The target is a domain from a bacterial ATPase of the AAA family, proteins that use ATP to drive mechanical work. Its site poses a mixed chemical problem. Greasy side chains (Leu15, Ile22, Tyr23, Ile35, Ile38, Ile69) lie among positive ones (Arg17, Arg18, Arg34, Lys39). How does a small binder of 74 residues bury the first group while answering the charge of the second?

Every structure and ranking here is computed: a structure prediction model scores the interface, and no binding is measured in a lab.

Target sequence: MVLTSNNYRDMSDALKRRCIHIYIEYPERDLELRIVTIKIPGITERLAGQVVDAVRRVRGVDLKKKPCISETIDWARALIALNVEDITPEVLVETLNMLCKYRSDAEAVKLRAQELLG

Starting binder sequence: PERLKRRVRRMLLSLLNEDQRRRLERNYDAIFERAYRFYQRRTGEEEPESPILFFYIMEDFFEENGFEELLDAQ

The two are predicted to dock like this:
Amino acid sequence: MVLTSNNYRDMSDALKRRCIHIYIEYPERDLELRIVTIKIPGITERLAGQVVDAVRRVRGVDLKKKPCISETIDWARALIALNVEDITPEVLVETLNMLCKYRSDAEAVKLRAQELLG
Amino acid sequence: PERLKRRVRRMLLSLLNEDQRRRLERNYDAIFERAYRFYQRRTGEEEPESPILFFYIMEDFFEENGFEELLDAQ
Repeated sequence: MVLTSNNYRDMSDALKRRCIHIYIEYPERDLELRIVTIKIPGITERLAGQVVDAVRRVRGVDLKKKPCISETIDWARALIALNVEDITPEVLVETLNMLCKYRSDAEAVKLRAQELLG
Repeated sequence: PERLKRRVRRMLLSLLNEDQRRRLERNYDAIFERAYRFYQRRTGEEEPESPILFFYIMEDFFEENGFEELLDAQ
């Protein structure tokens, strides 16, 4: 008899939010890259590097809420699911909702997408 | 590892209801040891350099083994 348990899923989400809240520091590039590559087995070094560098450039924009490492991981998984091999300004703009919570932040990044990635 | 173990315990207890806390207290040493070995296998590191990385790997450990099942392990 196997019972489906939403508790472990709810706990994982709560744990993730608690970790982000406790550790609000933005990691150095090398640590962020290691976390992405370990959390996402099979991601290419090329894509992992592009993801991390793109997110770090987005953090350089004056945003109300900057993307944390959880957003980096989620974004990388989404790009793989979309079969993205290279992160272009168009890809960034199309997926901005994963990195920015506020519309104003998304607009600020969108206006600079070519500069950030070009 | 004793500082990380205390830190992880404190964090987990802050997230759990009273019943889960009691169950965690019964099994925490074993759960942490398994999580630590899982981390070592996943990263190749003998000791975690970063609590942040450890927490993210521990999330995978809980997901793969089932958090509630770990609390009830004997």

The starting binder leans on its third helix. Its Leu53, Tyr56 and Ile57 cover target isoleucines, while its Glu45, Glu49, Glu59 and Asp60 pair with Arg34 or Lys39. Each candidate below is compared with the working design, the best found up to that point.

## Candidate 1: I52L and Y56N

What happens when two third-helix positions change together, Ile52 to its isomer Leu and the large aromatic Tyr56 to small, polar Asn?

Prediction: The candidate ranks higher and becomes the working design. Ile52 touches only target Tyr23; Leu52 reaches Tyr23, Pro27, Ile35 and Ile69. Asn56 gives up Tyr56's contacts with Ile69 and Ile73 and its hydrogen bond to Ser70, but still packs on Ile35 and Lys39, and its backbone keeps a hydrogen bond to Lys39. Perhaps the wider greasy contact of Leu52 outweighs what Tyr56 gave; the pair is not separated.

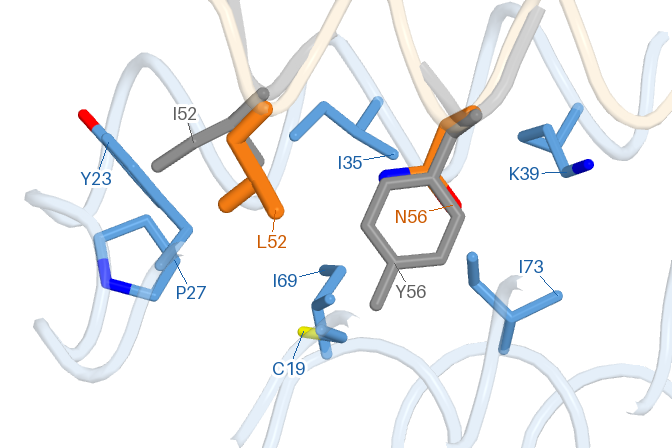
Close-up of I52L and Y56N with the old side chains gray, the new ones orange and target residues, including Tyr23, Pro27, Ile35 and Lys39, blue. Each close-up shows one of several predicted models, with close polar atoms joined by dashes; the description keeps to bonds found in a majority of the models.

## Candidate 2: L12G, M58L, F67M and E68S

Can the binder take four substitutions at once: Leu12 to Gly in the first helix, Met58 to Leu in the third, and Phe67 to Met and Glu68 to Ser in the fourth?

Prediction: It ranks lower, so the working design stays. Before the change, only Phe67 of the four has a steady contact, with target Met11. The model does not settle on a reliable pose for the candidate, so its new contacts cannot be read. Gly is flexible and may loosen the first helix, but the blame cannot be assigned.

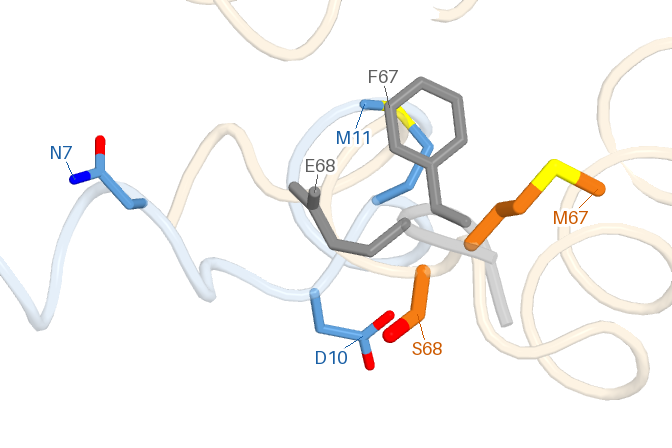
Close-up of F67M and E68S, laid onto the earlier design's pose, near target Asn7, Asp10 and Met11.

## Candidate 3: E59T and E63T

What if two acids on the third helix, Glu59 and Glu63, both become small, neutral Thr?

Prediction: This one ranks far lower and is dropped. In the working design Glu59 forms a salt bridge with target Lys39, hydrogen-bonds to Ser12 and packs on Ser12, Leu15 and Lys16. Glu63 sits near Asp10, a like charge. The candidate's own pose is too uncertain to interpret. A likely reason is that Thr59, being neutral, cannot replace the salt bridge, though both substitutions arrive together.

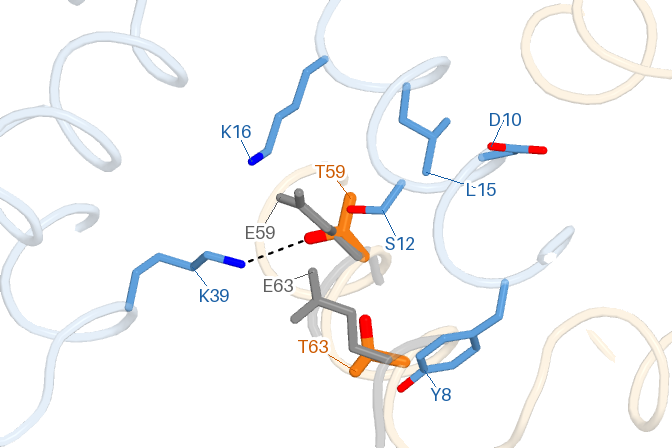
Close-up of E59T and E63T near target residues including Asp10, Ser12, Leu15 and Lys39.

## Candidate 4: M11A and L15V

Does trimming two greasy first-helix residues, Met11 to Ala and Leu15 to Val, cost the binder its grip?

Prediction: No; it ranks higher and is carried forward. Met11 packs on target Leu15 and Ile22, whereas Ala11 makes only faint contact with Leu15 and Cys19. Val15 keeps the old contact with Arg18 and adds Met11, Ala14 and Leu15. Nearby, the binder's Glu59 gains packing and a hydrogen bond with Tyr23. Smaller side chains may let the helix sit closer, but the two effects are not isolated.

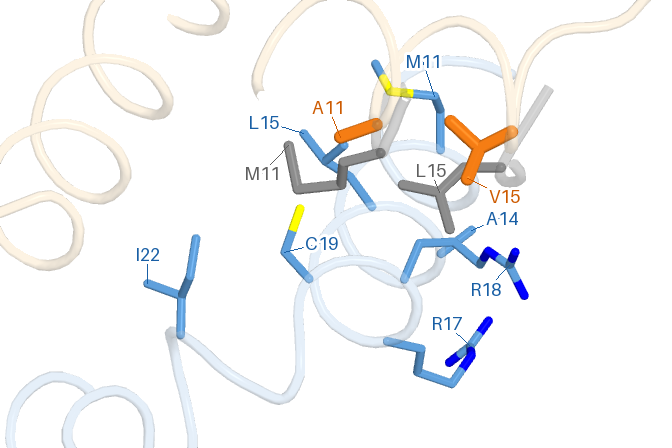
Close-up of M11A and L15V near target residues including Met11, Leu15, Arg18 and Ile22.

## Candidate 5: P51A and G66D

How does the binder respond when Pro51, at the start of the third helix, becomes Ala, and Gly66, in the loop before the fourth, becomes Asp?

Prediction: The ranking is higher, and both substitutions are kept. Ala51 packs on target Ile22 just as Pro51 does, and position 66 has no steady contact before or after. Elsewhere the binder's Ala11 now packs on Leu15 and Arg18, while Ile57 loses Ile38. These mixed shifts do not clearly explain the gain.

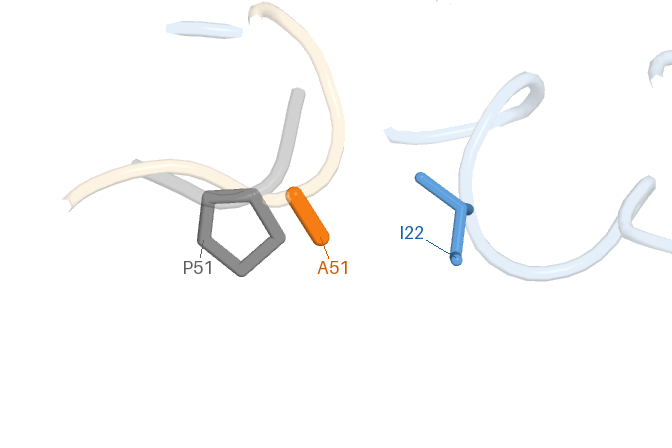
Close-up of P51A beside target Ile22.

## Candidate 6: R7A, T43V and L53M

What follows from shortening Arg7 to Ala in the first helix, swapping polar Thr43 for greasy Val in the second, and exchanging Leu53 for flexible Met in the third?

Prediction: It ranks higher and becomes the working design. Arg7 packs on target Ile22; Ala7 only grazes Cys19. Val43 keeps its backbone hydrogen bond to Arg34 and adds packing on Ile38. Met53 holds Ile35 and Ile38 and also reaches Arg34. The added greasy contact around Ile38 is a plausible source of the gain, shared among three substitutions.

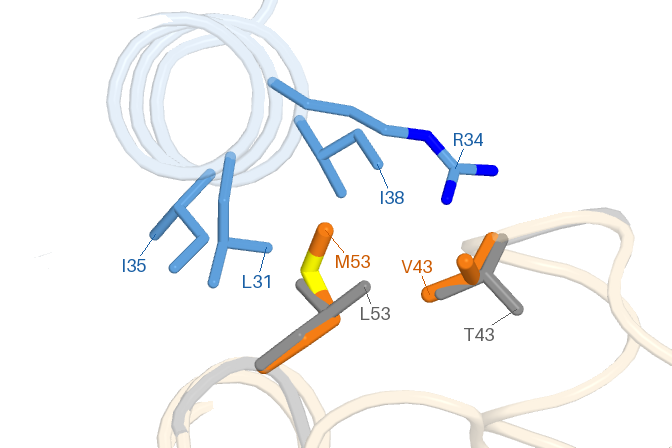
Close-up of T43V and L53M near target Leu31, Arg34, Ile35 and Ile38.

## Candidate 7: A11F and M53L

Could a large aromatic fill position 11, with Ala11 becoming Phe while Met53 returns to Leu?

Prediction: The candidate ranks far lower and is set aside. Phe11 does keep target Ala14, Leu15 and Arg18 and adds Met11, while Leu53 loses Arg34. Yet the whole pose shifts, and the binder's Arg42 no longer packs on Ile38. Phe may simply be too bulky here, although M53L comes with it.

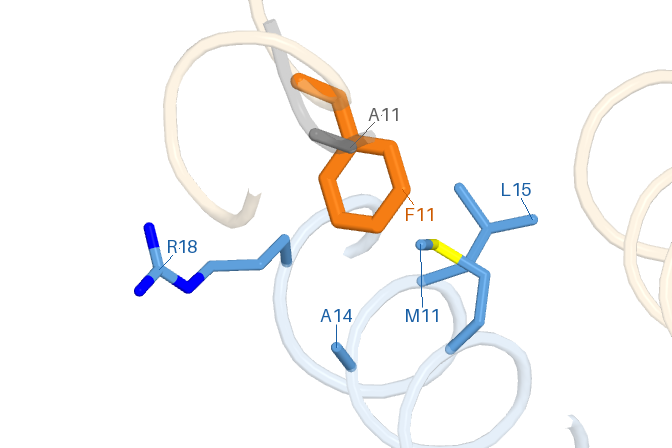
Close-up of A11F near target Met11, Ala14, Leu15 and Arg18.

## Candidate 8: V43I, E45Q and E63A

What if Val43 grows to Ile, Glu45 in the loop before the third helix turns into neutral Gln, and Glu63 is cut to Ala?

Prediction: It ranks far lower, leaving the working design unchanged. Ile43 loses the backbone hydrogen bond to target Arg34 and most of its packing on Ile38. Gln45 barely meets Arg34, where Glu45 holds a salt bridge; the binder's Glu49 takes up that pairing instead. Position 63 packs on Tyr8 either way. Losing Glu45's charge is one likely cost.

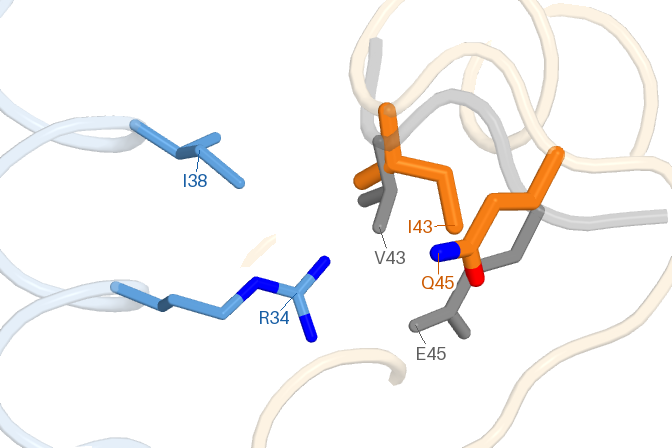
Close-up of V43I and E45Q near target Arg34 and Ile38.

## Candidate 9: R10L and E63D

Is it useful to replace positive Arg10 in the first helix with greasy Leu, and to shorten Glu63 to Asp?

Prediction: The ranking is about level with the working design, which stays. Arg10 lies near target Arg18, a like charge, and Leu10 finds no steady partner. Asp63 trades packing on Tyr8 for a hydrogen bond to Ser12. Removing a repulsion while adding no contact may roughly balance out.

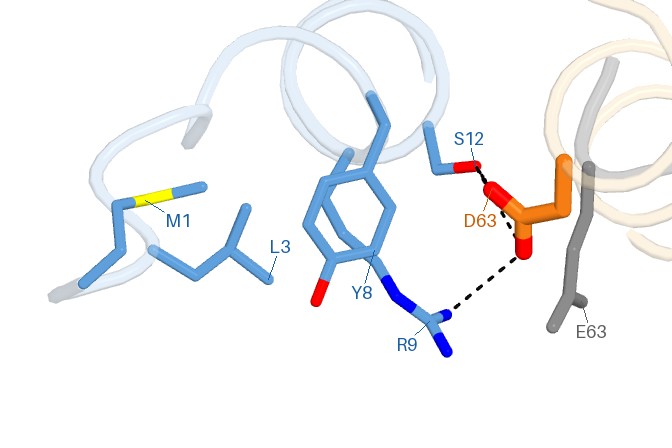
Close-up of E63D near target residues including Tyr8 and Ser12.

## Candidate 10: S14D, V43W, N56F and D66H

Can four positions change together, with Ser14 becoming acidic Asp, Val43 and Asn56 becoming the aromatics Trp and Phe, and Asp66 becoming His?

Prediction: It ranks far lower and is not kept. In the working design Ser14 packs on target Arg18, Val43 on Ile38, and Asn56 on Ile35 and Lys39. No trustworthy pose emerges for the candidate. Two bulky aromatics in fitted positions may be hard to accommodate, but the four substitutions cannot be told apart.

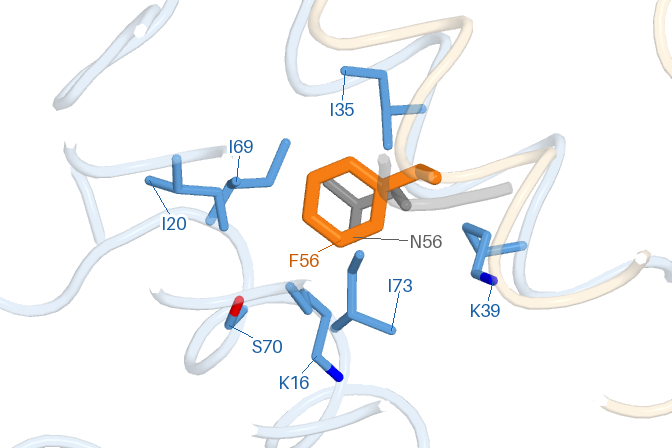
Close-up of N56F near target residues including Ile35, Lys39, Ile69 and Ile73.

## Candidate 11: E33A, F38Y and E47S

Do substitutions away from the target matter, here Glu33 to Ala and Phe38 to Tyr in the second helix, and Glu47 to Ser in the loop after it?

Prediction: Hardly; the candidate ranks about the same, and the working design stays. None of the three positions has a steady target contact before or after, which fits the small effect. Elsewhere, the side chain of the binder's Arg42 gains a hydrogen bond to the backbone of Ile38, and Glu59 loses its packing on Ser12.

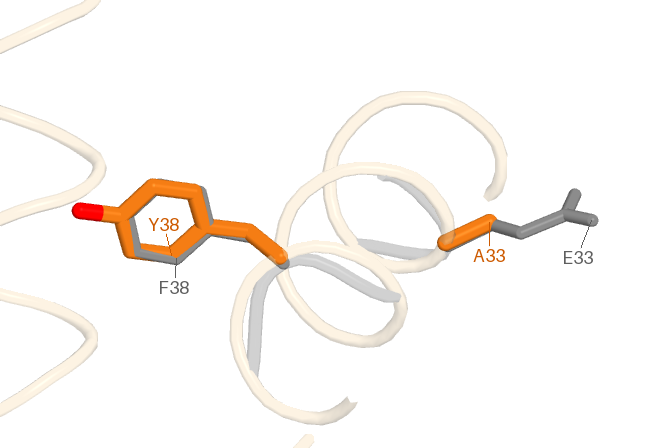
Close-up of E33A and F38Y, with no target residue close enough to be drawn.

## Candidate 12: L52S and E68L

How much rests on Leu52, if it becomes small, polar Ser while Glu68 in the fourth helix becomes Leu?

Prediction: Apparently a great deal, since the candidate ranks far lower and is rejected. Leu52 packs on target Ile22, Pro27, Ile35 and Ile69; Ser52 only brushes its neighbors. Position 68 touches nothing steadily in either version. Ser is probably too small and polar to fill this greasy pocket.

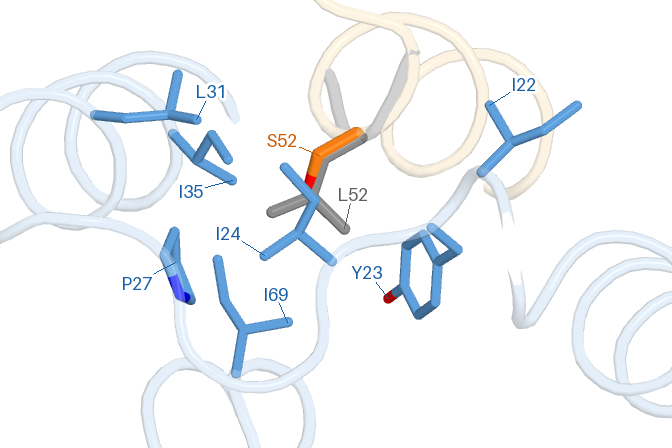
Close-up of L52S near target residues including Ile22, Pro27, Ile35 and Ile69.

## Candidate 13: E64K and D66G

What does it do to reverse the charge of Glu64, late in the third helix, and return Asp66 to Gly?

Prediction: It ranks far lower, and the working design holds. Neither old side chain has a steady target contact; Lys64 has none either, and Gly66 only skims Tyr8. Still, the pose shifts, and the binder's Ala11 loses Ala14, Leu15 and Arg18. The local contacts do not say why.

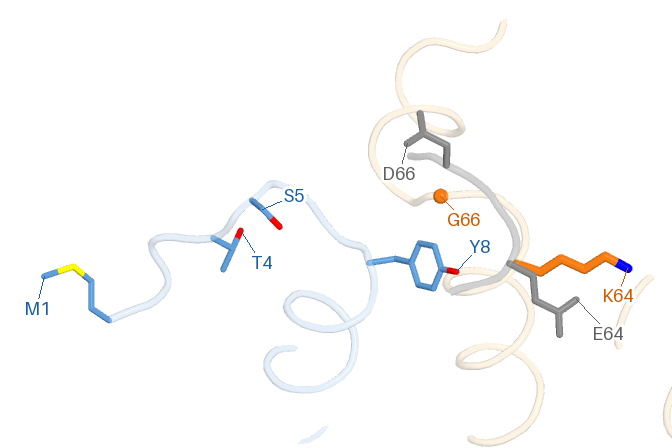
Close-up of E64K and D66G near target Met1, Thr4, Ser5 and Tyr8.

## Candidate 14: E45Y and A51M

Might larger side chains help at the start of the third helix, with Glu45 becoming Tyr and Ala51 becoming Met?

Prediction: The candidate ranks far lower and goes no further. Tyr45 has no steady contact, so the salt bridge to target Arg34 is gone. Met51 still packs on Ile22, as Ala51 does. The backbone hydrogen bond from the binder's Val43 to Arg34 also disappears. Loss of the acid at 45 is a reasonable suspect, not a proven one.

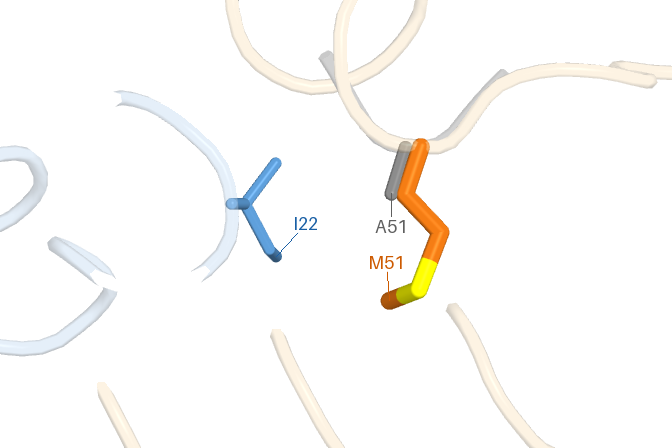
Close-up of A51M beside target Ile22.

## Candidate 15: S14D, N17S, E33A and F67M

What if Ser14 becomes Asp, now alongside Asn17 to Ser in the loop after the first helix, Glu33 to Ala, and Phe67 to Met?

Prediction: This combination ranks higher and becomes the working design. Asp14 forms a salt bridge with target Arg18, where Ser14 only packs. Met67 touches Met11 more weakly than Phe67 does, and positions 17 and 33 have no steady contact. The new pairing of opposite charges is the likeliest contributor, though it is not isolated.

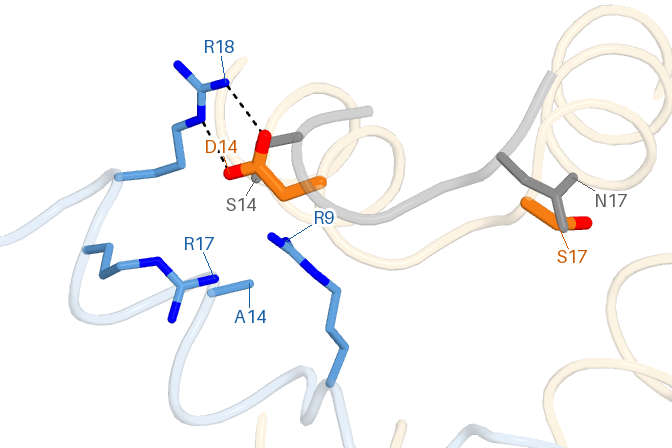
Close-up of S14D and N17S near target Arg9, Ala14, Arg17 and Arg18.

## Candidate 16: L12E and E45K

Can Leu12 in the first helix turn acidic while Glu45 turns basic?

Prediction: It ranks far lower and is discarded. In the working design Leu12 packs on target Met11, and Glu45 holds its salt bridge with Arg34. The candidate's pose is too unsure to show what replaces them. Lys45 would probably repel Arg34, since both are positive, but L12E may share the cost.

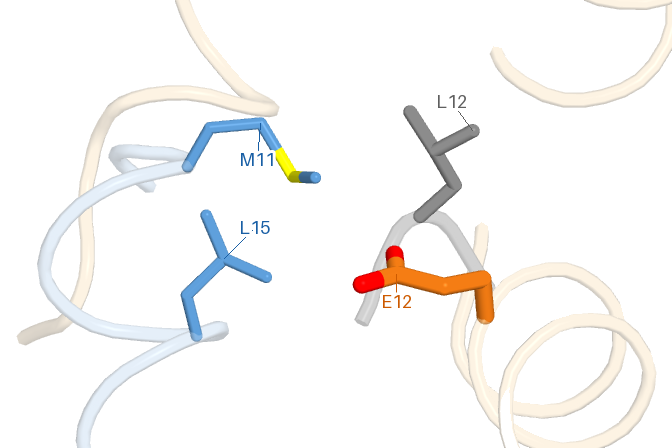
Close-up of L12E, laid onto the earlier design's pose, near target Met11 and Leu15.

## Candidate 17: A7I, V15I, L52W and M53F

Does more greasy bulk help, with Ala7 and Val15 both becoming Ile, Leu52 becoming Trp and Met53 becoming Phe?

Prediction: It ranks far lower, so the working design remains. There, Leu52 packs on target Ile22, Tyr23, Pro27, Ile35 and Ile69, and Met53 on Leu31, Arg34, Ile35 and Ile38. The candidate yields no dependable pose. Its larger side chains may overfill a surface already well matched, but no single one can be blamed.

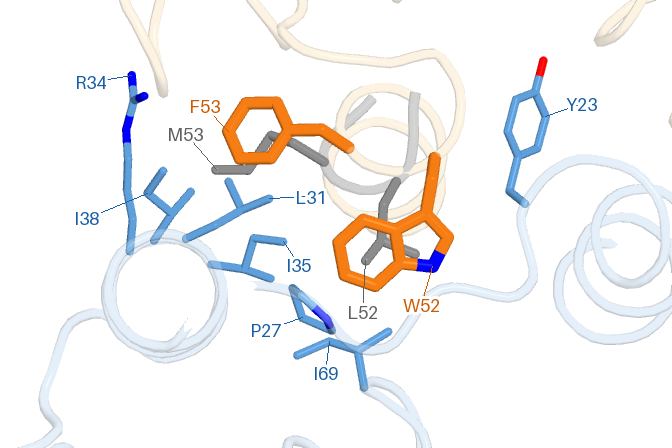
Close-up of L52W and M53F near target residues including Tyr23, Pro27, Ile35 and Ile38.

## Which design ranks highest?

The working design from candidate 15 is the overall best. It ranks far higher than the starting binder, and its modelled interface is confident.

Final binder sequence: PERLKRAVRRALLDVLSEDQRRRLERNYDAIFARAYRFYQRRVGEEEPESALMFFNIMEDFFEENDMEELLDAQ

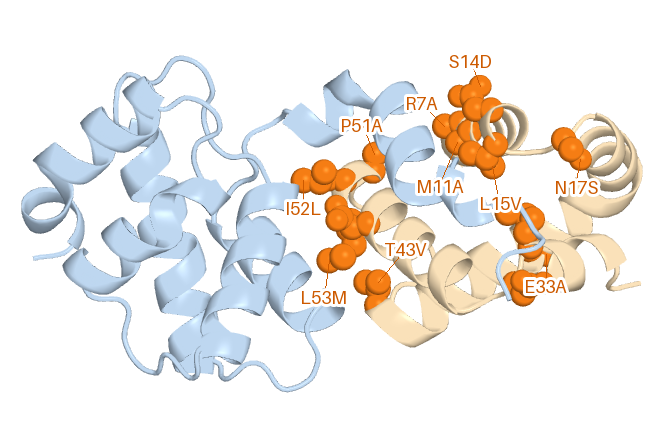
The whole final complex, with the target pale blue, the binder pale orange and the side chains that differ from the start shown as orange spheres.

## What does this target want from a binder?

The predictions favor a third helix that presents medium-sized, flexible greasy side chains. Leu52 is the clearest case: it spans Ile22, Tyr23, Pro27, Ile35 and Ile69 of the target, and Ser there goes with a large drop. Met53 covers Leu31, Arg34, Ile35 and Ile38, helped by Val43 from the second helix. Larger replacements at 43, 52 and 53 all appear in candidates that rank far lower, though always in company.

They also favor acids facing the target's positive residues: Asp14 for Arg18, Glu45 for Arg34, Asp60 for Lys39. Gln, Tyr and Lys at 45 each accompany a large drop. Glu59 also seems worth keeping, for its hydrogen bonds to Ser12 and Tyr23 in the final model.

Where the first helix lies close, compact side chains such as Ala11 and Val15 look best, and Asn56 appears to suit its place better than an aromatic. Bulk at these positions is best avoided, as is loss of greasy character at Leu12. Positions without target contact deserve some care too: E33A seems harmless, yet E64K with D66G ranks far lower for reasons the contacts do not reveal.